Scientist: Which surface of tetratricopeptide repeat protein 32 does this 67-residue minibinder cover?

The target sequence is: MEQDILQIFEHANFEFDKHNHKQAEELYTKFISCCLRSRECESNVVATAYNNRGQIKYLRVDFYEAIEDYSSAVEADSLFEIAFYNRGLIHYRLGFFDDAKRDFQQALRLNPDFKDAKESLQQTLLDQQQKINRGY

The starting binder is: MTIAELRRELRKVEKRLFKRFLATNGGISSSSGAYWYDIYDMVENNDDPDDLEDLLERLRAEEAAEQ

Here is the predicted structure of the unmutated complex.
Amino acid sequence: MEQDILQIFEHANFEFDKHNHKQAEELYTKFISCCLRSRECESNVVATAYNNRGQIKYLRVDFYEAIEDYSSAVEADSLFEIAFYNRGLIHYRLGFFDDAKRDFQQALRLNPDFKDAKESLQQTLLDQQQKINRGY
Amino acid sequence: MTIAELRRELRKVEKRLFKRFLATNGGISSSSGAYWYDIYDMVENNDDPDDLEDLLERLRAEEAAEQ
């Protein structure tokens, strides 16, 4: 990966860690564009950029835009259990329980010790059953 | 208020509360996720205006208490 492209990613991470989310999102977008054009970036680094941009959108409650970024993260690196988990959280929040289950199960297949994914899967299964029993 | 008006107000206040929760806690757990899903589901799928008015009153009080 070229030094200039890596510096964009490192700057994006710096802004993200300082909660400068507008700047971090712009830098991740620039980084991703450079990676797609050059095709020199490592898959796990590209996936991290997509995932972190997705988290910025999630914190803004831009759920469908966050799903797009998390989906791009797992497309870039299919072993990235964090992105499956994060997408599952949004699917659960929106009541798409079958999609949430698939995402949490995949996160657990990739990392069997992923406690949060296991708990979220268990909660999804419970709520899916209880949805049948709601009186409204 | 009509059900449509109640839903519009509920969506606004729930979004503000959820956004603050994420900012304060840095994320979500399975139990907090269940809490916010239950609210979201009531806002979108409960057609009883009394239930929606009670929820709106509760969420507005919760927002005011955080100030």
């Amino acid at each position: 990966m070229e030094q200039d492209i890596l510096q964009i990613f490192e700057h994006a991470n710096f802004e993200f860690d300082k909660h400068n989310h507008k700047q971090a999102e712009e830098l991740y977008t620039k980084f991703i564009s450079c990676c797609l054009r050059s095709r020199e970036c490592e898959s796990n680094v590209v996936a991290t950029a997509y995932n972190n941009r997705g988290q910025i959108k999630y914190l803004r409650v831009d759920f469908y835009e966050a799903i797009e970024d998390y989906s791009s993260a797992v497309e870039a690196d299919s072993l990235f259990e964090i992105a499956f988990y994060n997408r599952g959280l949004i699917h659960y929040r929106l009541g798409f329980f079958d999609d949430a289950k698939r995402d949490f199960q995949q996160a657990l297949r990739l990392n069997p010790d992923f406690k949060d994914a296991k708990e979220s899967l268990q909660q999804t299964l419970l709520d899916q059953q209880q949805k049948i029993n709601r009186g409204y | 208020m009509t059900i449509a008006e109640l839903r519009r107000e509920l969506r606004k206040v729930e979004k503000r509360l959820f956004k603050r929760f994420l900012a304060t806690n840095g994320g979500i757990s399975s139990s907090s996720g269940a809490y916010w899903y239950d609210i979201y589901d009531m806002v979108e799928n409960n057609d009883d205006p009394d239930d929606l008015e009670d929820l709106l009153e509760r969420l507005r009080a919760e927002e005011a208490a955080e100030q």

Colleague: It covers a mostly helical surface running from the target's Tyr58, Val61 and Phe63, across Leu89, Tyr92, Arg93 and Phe97, to Glu119 and Gln123, and on to Arg134 and Tyr136 in the tail. The binder lays two helices and their connecting loop over it. All the structures and binding effects we discuss are computed predictions, with nothing measured. Each design is compared with the reference, meaning the best design so far.

Scientist: What does S30A do in the binder's loop?

Colleague: It is predicted to be harmless but brings no gain, so the starting design remains the reference. Alanine rests against the target's Glu119 just as serine does, which suggests that the hydroxyl is dispensable here. Elsewhere, the binder's Asp41 loses its hydrogen bond to the target's Tyr136 at no evident cost.

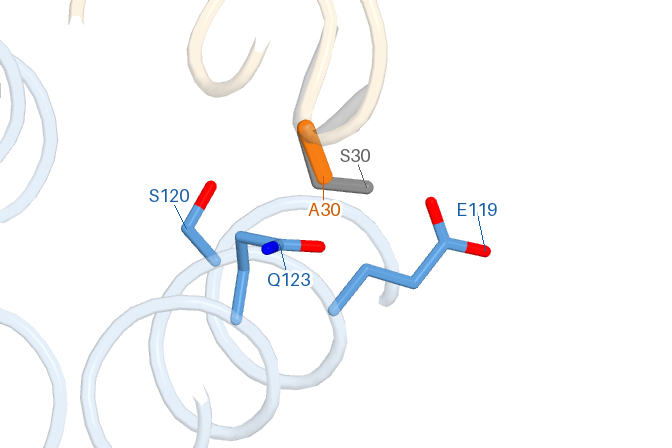
S30A is shown near the target's Glu119, Ser120 and Gln123, with the old side chain gray, the new one orange and target residues blue. Dashes in these pictures mark polar contacts in a single prediction; the description keeps to bonds found in a majority of the models.

Scientist: And G27P, in the same loop?

Colleague: That mutation is predicted to be very harmful and is discarded. The binder's Gly27 has no lasting contact with the target, yet with proline the binder cannot be placed reliably. Glycine allows backbone angles that proline's ring forbids, so the loop may be unable to turn as before.

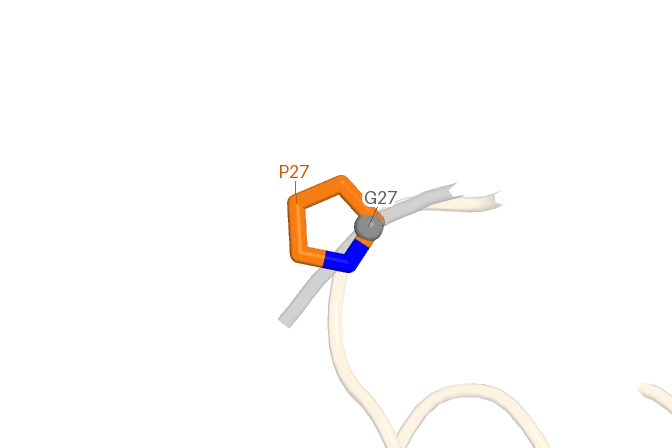
G27P is shown with no target residue near enough to draw.

Scientist: What about I3V, at the start of the first helix?

Colleague: It outperforms the reference in silico and takes its place. Neither isoleucine nor the smaller valine makes a consistent contact with the target, so the contacts don't explain the gain.

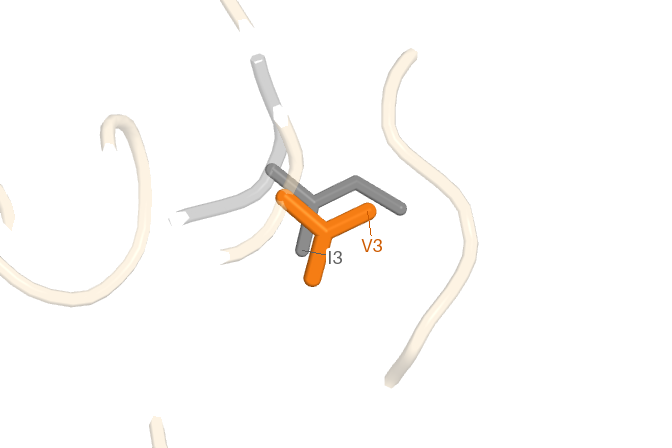
I3V appears with no target residue in drawing range.

Scientist: With Val3 in the binder, how does Y40W fare in the second helix?

Colleague: It is predicted to diminish binding sharply, so tyrosine stays. The binder's Tyr40 lies against the target's Arg93 and Leu94, whereas the tryptophan design has no trustworthy docked arrangement. The larger double ring may not fit where a single ring sits comfortably.

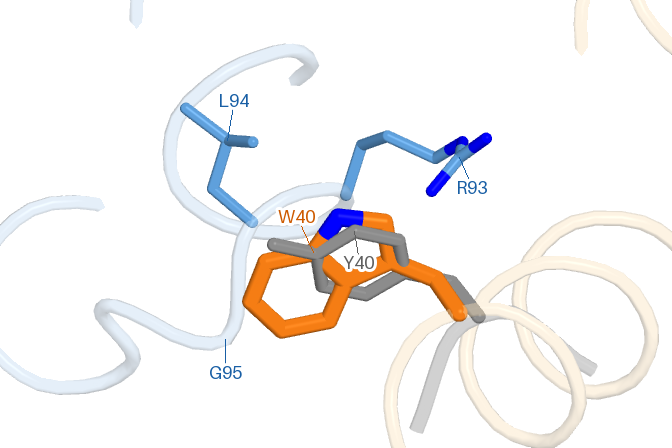
Y40W is shown beside the target's Arg93, Leu94 and Gly95.

Scientist: What happens when G27P is made on the Val3 reference?

Colleague: It is again far inferior by the score and is dropped. This time the binder can be placed, with proline, like glycine, making no regular target contact. The hydrogen bond from the binder's Asp41 to the target's Tyr136 disappears, but S30A loses that too without penalty, so strain in the loop seems the likelier cause.

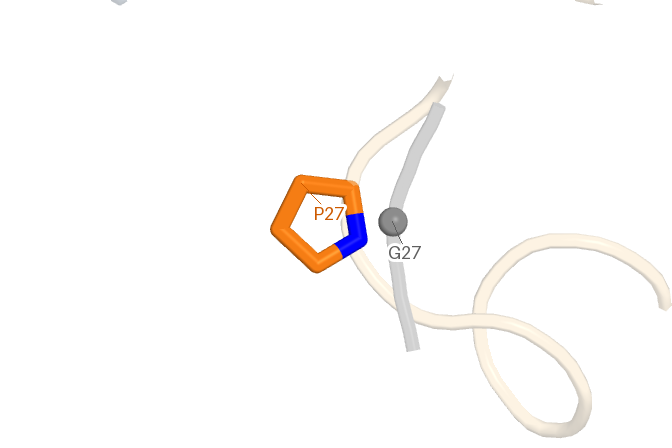
G27P is shown in the Val3 binder, with no target residue close enough to include.

Scientist: What does G33M do in the second helix?

Colleague: It is predicted to boost binding, and the reference becomes I3V/G33M. The binder's Gly33 only grazes the target's Tyr92, while methionine settles against Tyr92, Ser120 and Gln123. Its long, flexible, nonpolar side chain probably fills space that glycine leaves empty. Methionine also favors a helix more than glycine does, which may contribute.

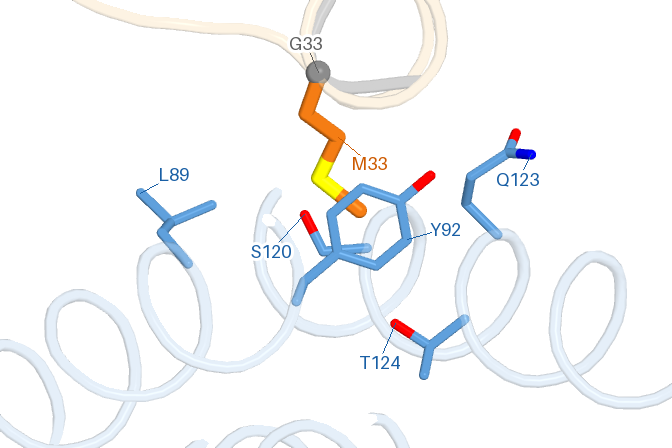
G33M is shown among the target's Leu89, Tyr92, Ser120, Gln123 and Thr124.

Scientist: How does S30A behave with that methionine nearby?

Colleague: It is about level by the score, so the reference keeps serine. Either side chain touches the target's Glu119, and this loop position appears to accept both small residues.

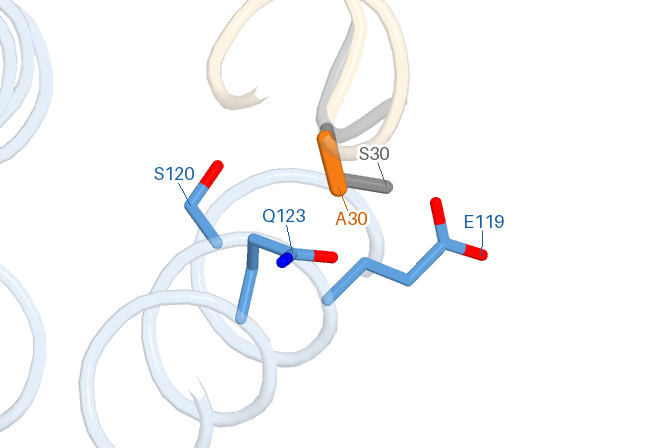
S30A is shown in the Met33 binder, near the target's Glu119, Ser120 and Gln123.

Scientist: And Y37I, one helical turn beyond the methionine?

Colleague: That is predicted to destabilize the complex severely and is not kept. The binder's Tyr37 nestles against the target's Tyr92, Gly95 and Phe97, and with isoleucine the binder's position becomes uncertain. A flat ring suits aromatic neighbors and the exposed backbone of a glycine, a surface that a shorter aliphatic side chain probably cannot cover.

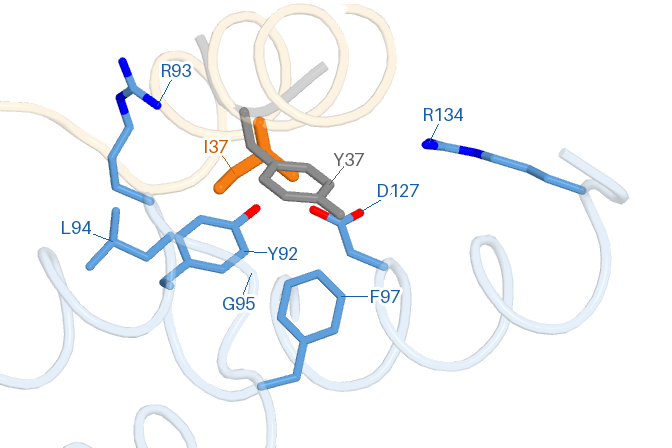
Y37I is shown with target residues including Tyr92, Gly95 and Phe97.

Scientist: What about E14Q, in the first helix?

Colleague: It underperforms badly in silico, so glutamate stays. The binder's Glu14 forms a salt bridge with the target's Arg93, and the glutamine design yields no dependable model of the complex. Glutamine is nearly the same size but neutral, which points to the negative charge as the feature that matters.

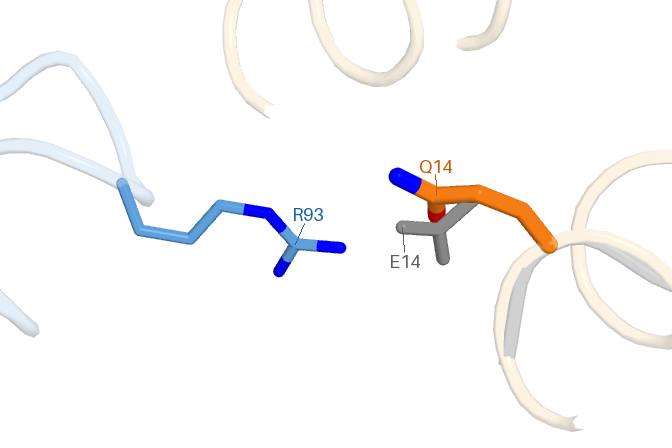
E14Q is shown near the target's Arg93, with the variant overlaid on the earlier design's pose.

Scientist: Back at binder position 37, what does Y37L give?

Colleague: Leucine is predicted to be very harmful too, and the reference is unchanged. Where tyrosine meets the target's Tyr92, Gly95 and Phe97, leucine leaves no convincing arrangement to inspect. Leucine suits helices better than isoleucine does, so the shared problem is probably the loss of tyrosine's side chain, though these designs don't separate its ring from its hydroxyl.

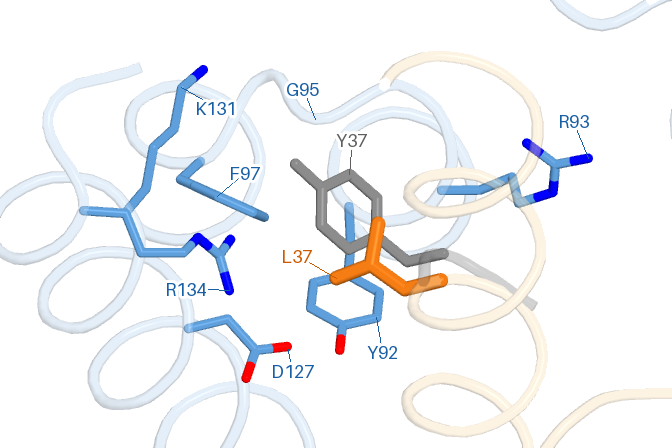
Y37L is shown with target residues including Tyr92, Arg93, Gly95 and Phe97.

Scientist: How about N46F, in the loop after the second helix?

Colleague: It is inferior by the score and is set aside. The binder's Asn46 leans on the target's Tyr136, but phenylalanine finds no steady partner. The target's Arg134 also loses its salt bridge with the binder's Asp38 and its packing with Asp41. The bulky ring seems to unsettle the hold on the target's tail, even with an aromatic neighbor available.

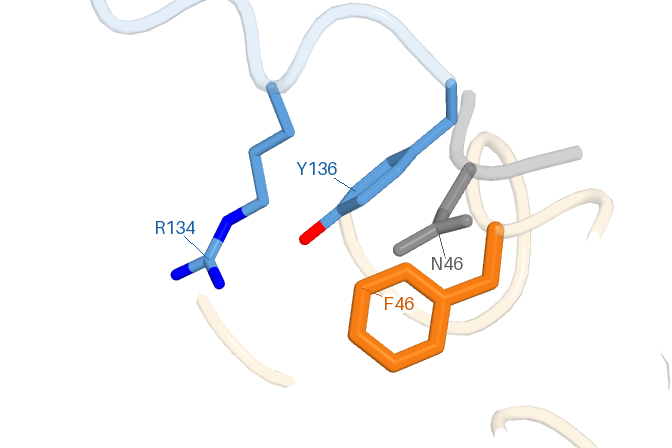
N46F is shown with the target's Arg134 and Tyr136.

Scientist: What does I28M change in the connecting loop?

Colleague: It is predicted to be harmless, with no real advantage, so isoleucine remains. Both hydrophobic side chains sit against the target's Leu89. Elsewhere, the binder's Phe18 now reaches the target's Arg93, its Ser30 hydrogen-bonds to Glu119, and its Met33 touches Phe104. Extra contacts in a model need not add up to a better design.

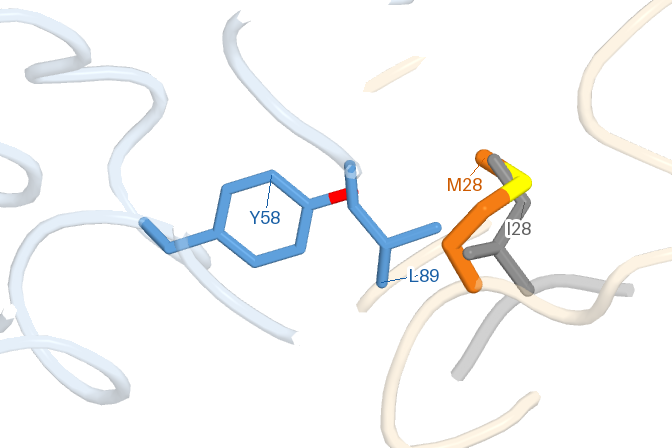
I28M is shown beside the target's Tyr58 and Leu89.

Scientist: And D41N, in the second helix?

Colleague: This mutation is predicted to diminish binding greatly and is rejected. The binder's Asp41 lies against the target's Arg134 and Tyr136, with a salt bridge to the former and a hydrogen bond to the latter. Asparagine maintains none of this. The binder's Asp38 also loses its bridge to Arg134, and its Asn45 and Asn46 come away from Tyr136. That negative charge plausibly holds the target's tail where the neighboring residues can reach it.

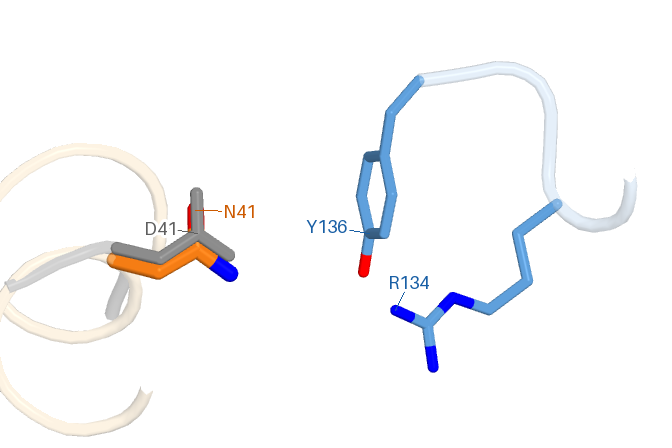
D41N is shown next to the target's Arg134 and Tyr136.

Scientist: What happens with M33V?

Colleague: The design underperforms by a wide margin in silico, so methionine is retained. The binder's Met33 spans the target's Tyr92, Ser120 and Gln123, while the valine design cannot be docked with any certainty. Valine is shorter and branches next to the backbone, so it may crowd the site or strain the helix without offering methionine's reach. Being hydrophobic is apparently not enough.

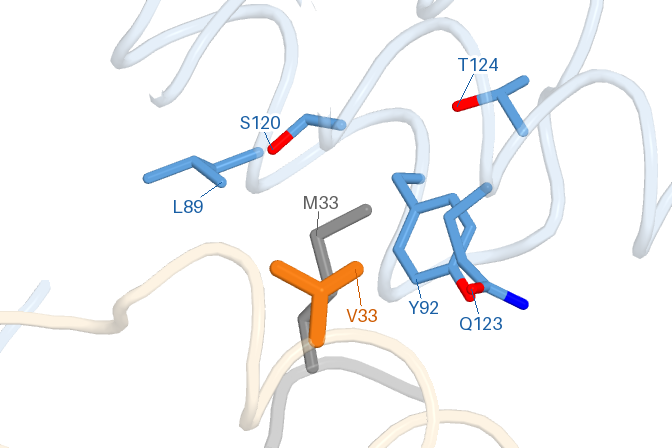
M33V is shown among the target's Leu89, Tyr92, Ser120, Gln123 and Thr124.

Scientist: How does K19F fare in the first helix?

Colleague: It is predicted to destabilize the complex, and lysine stays. In the reference, the binder's Lys19 touches the target's Val61, and phenylalanine touches both Val61 and Arg60, so the contacts don't account for the decline. Perhaps a flexible chain with a charged tip suits this spot better than a rigid, oily ring.

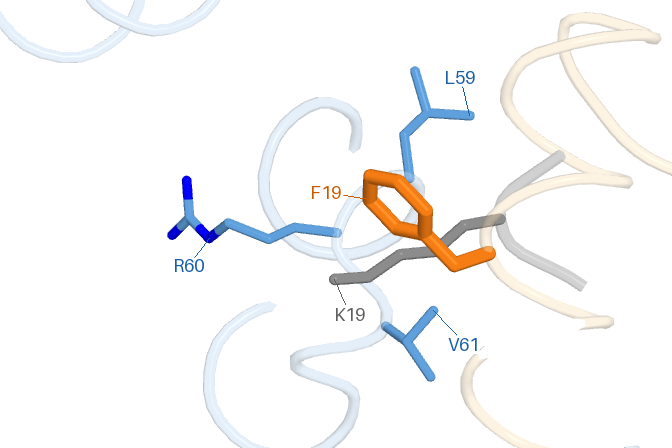
K19F is shown near the target's Leu59, Arg60 and Val61.

Scientist: What about A34S, next to the binder's Met33?

Colleague: It is predicted to be helpful and joins the reference. Serine rests on the target's Gln123 as alanine does, and the contact changes lie elsewhere. The binder's Ser30 gains a hydrogen bond to the target's Glu119, while its Asp41 gains contact with Lys131 and loses the hydrogen bond to Tyr136. A small hydroxyl may suit these polar surroundings or shift the helix a little, but the cause is uncertain.

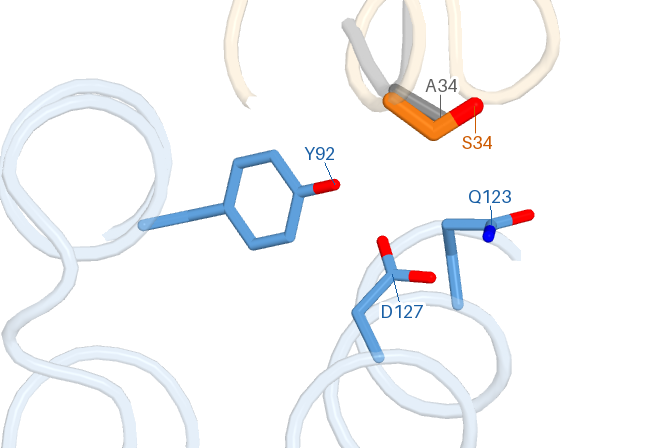
A34S is shown with the target's Tyr92, Gln123 and Asp127.

Scientist: Which design is best overall?

Colleague: I3V/G33M/A34S, which is far superior to the starting design by the score and has a confidently predicted interface.

Its sequence is: MTVAELRRELRKVEKRLFKRFLATNGGISSSSMSYWYDIYDMVENNDDPDDLEDLLERLRAEEAAEQ

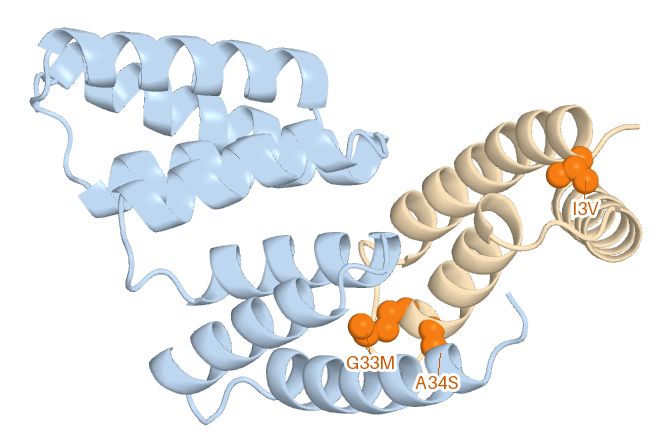
The whole final complex is shown with the target pale blue, the binder pale orange and the I3V/G33M/A34S side chains as orange spheres.

Scientist: So what does this target want from a binder?

Colleague: The predictions favor a well-filled center flanked by negative charges. In the center, they prefer a long, flexible methionine at binder position 33 and tyrosines at 37 and 40, together covering the target from Tyr92 to Phe97. On the flanks, they favor the binder's Glu14 facing the target's Arg93, and its Asp41 facing Lys131 and Arg134, both salt-bridge partners in the final model.

Around these, they favor a small polar serine at binder position 34, glycine at 27, lysine at 19 and asparagine at 46, plus valine at 3 for reasons that remain unclear. Position 28 accepts isoleucine or methionine, and position 30 serine or alanine. The binder's Phe18 and Leu22 cover the hydrophobic patch from the target's Tyr58 to Phe63, though no mutation tests them.

The predictions argue against neutralizing the binder's Glu14 or Asp41, putting isoleucine or leucine at 37, shortening 33 to valine, stiffening the loop with proline at 27, or adding aromatic bulk at 19, 40 or 46.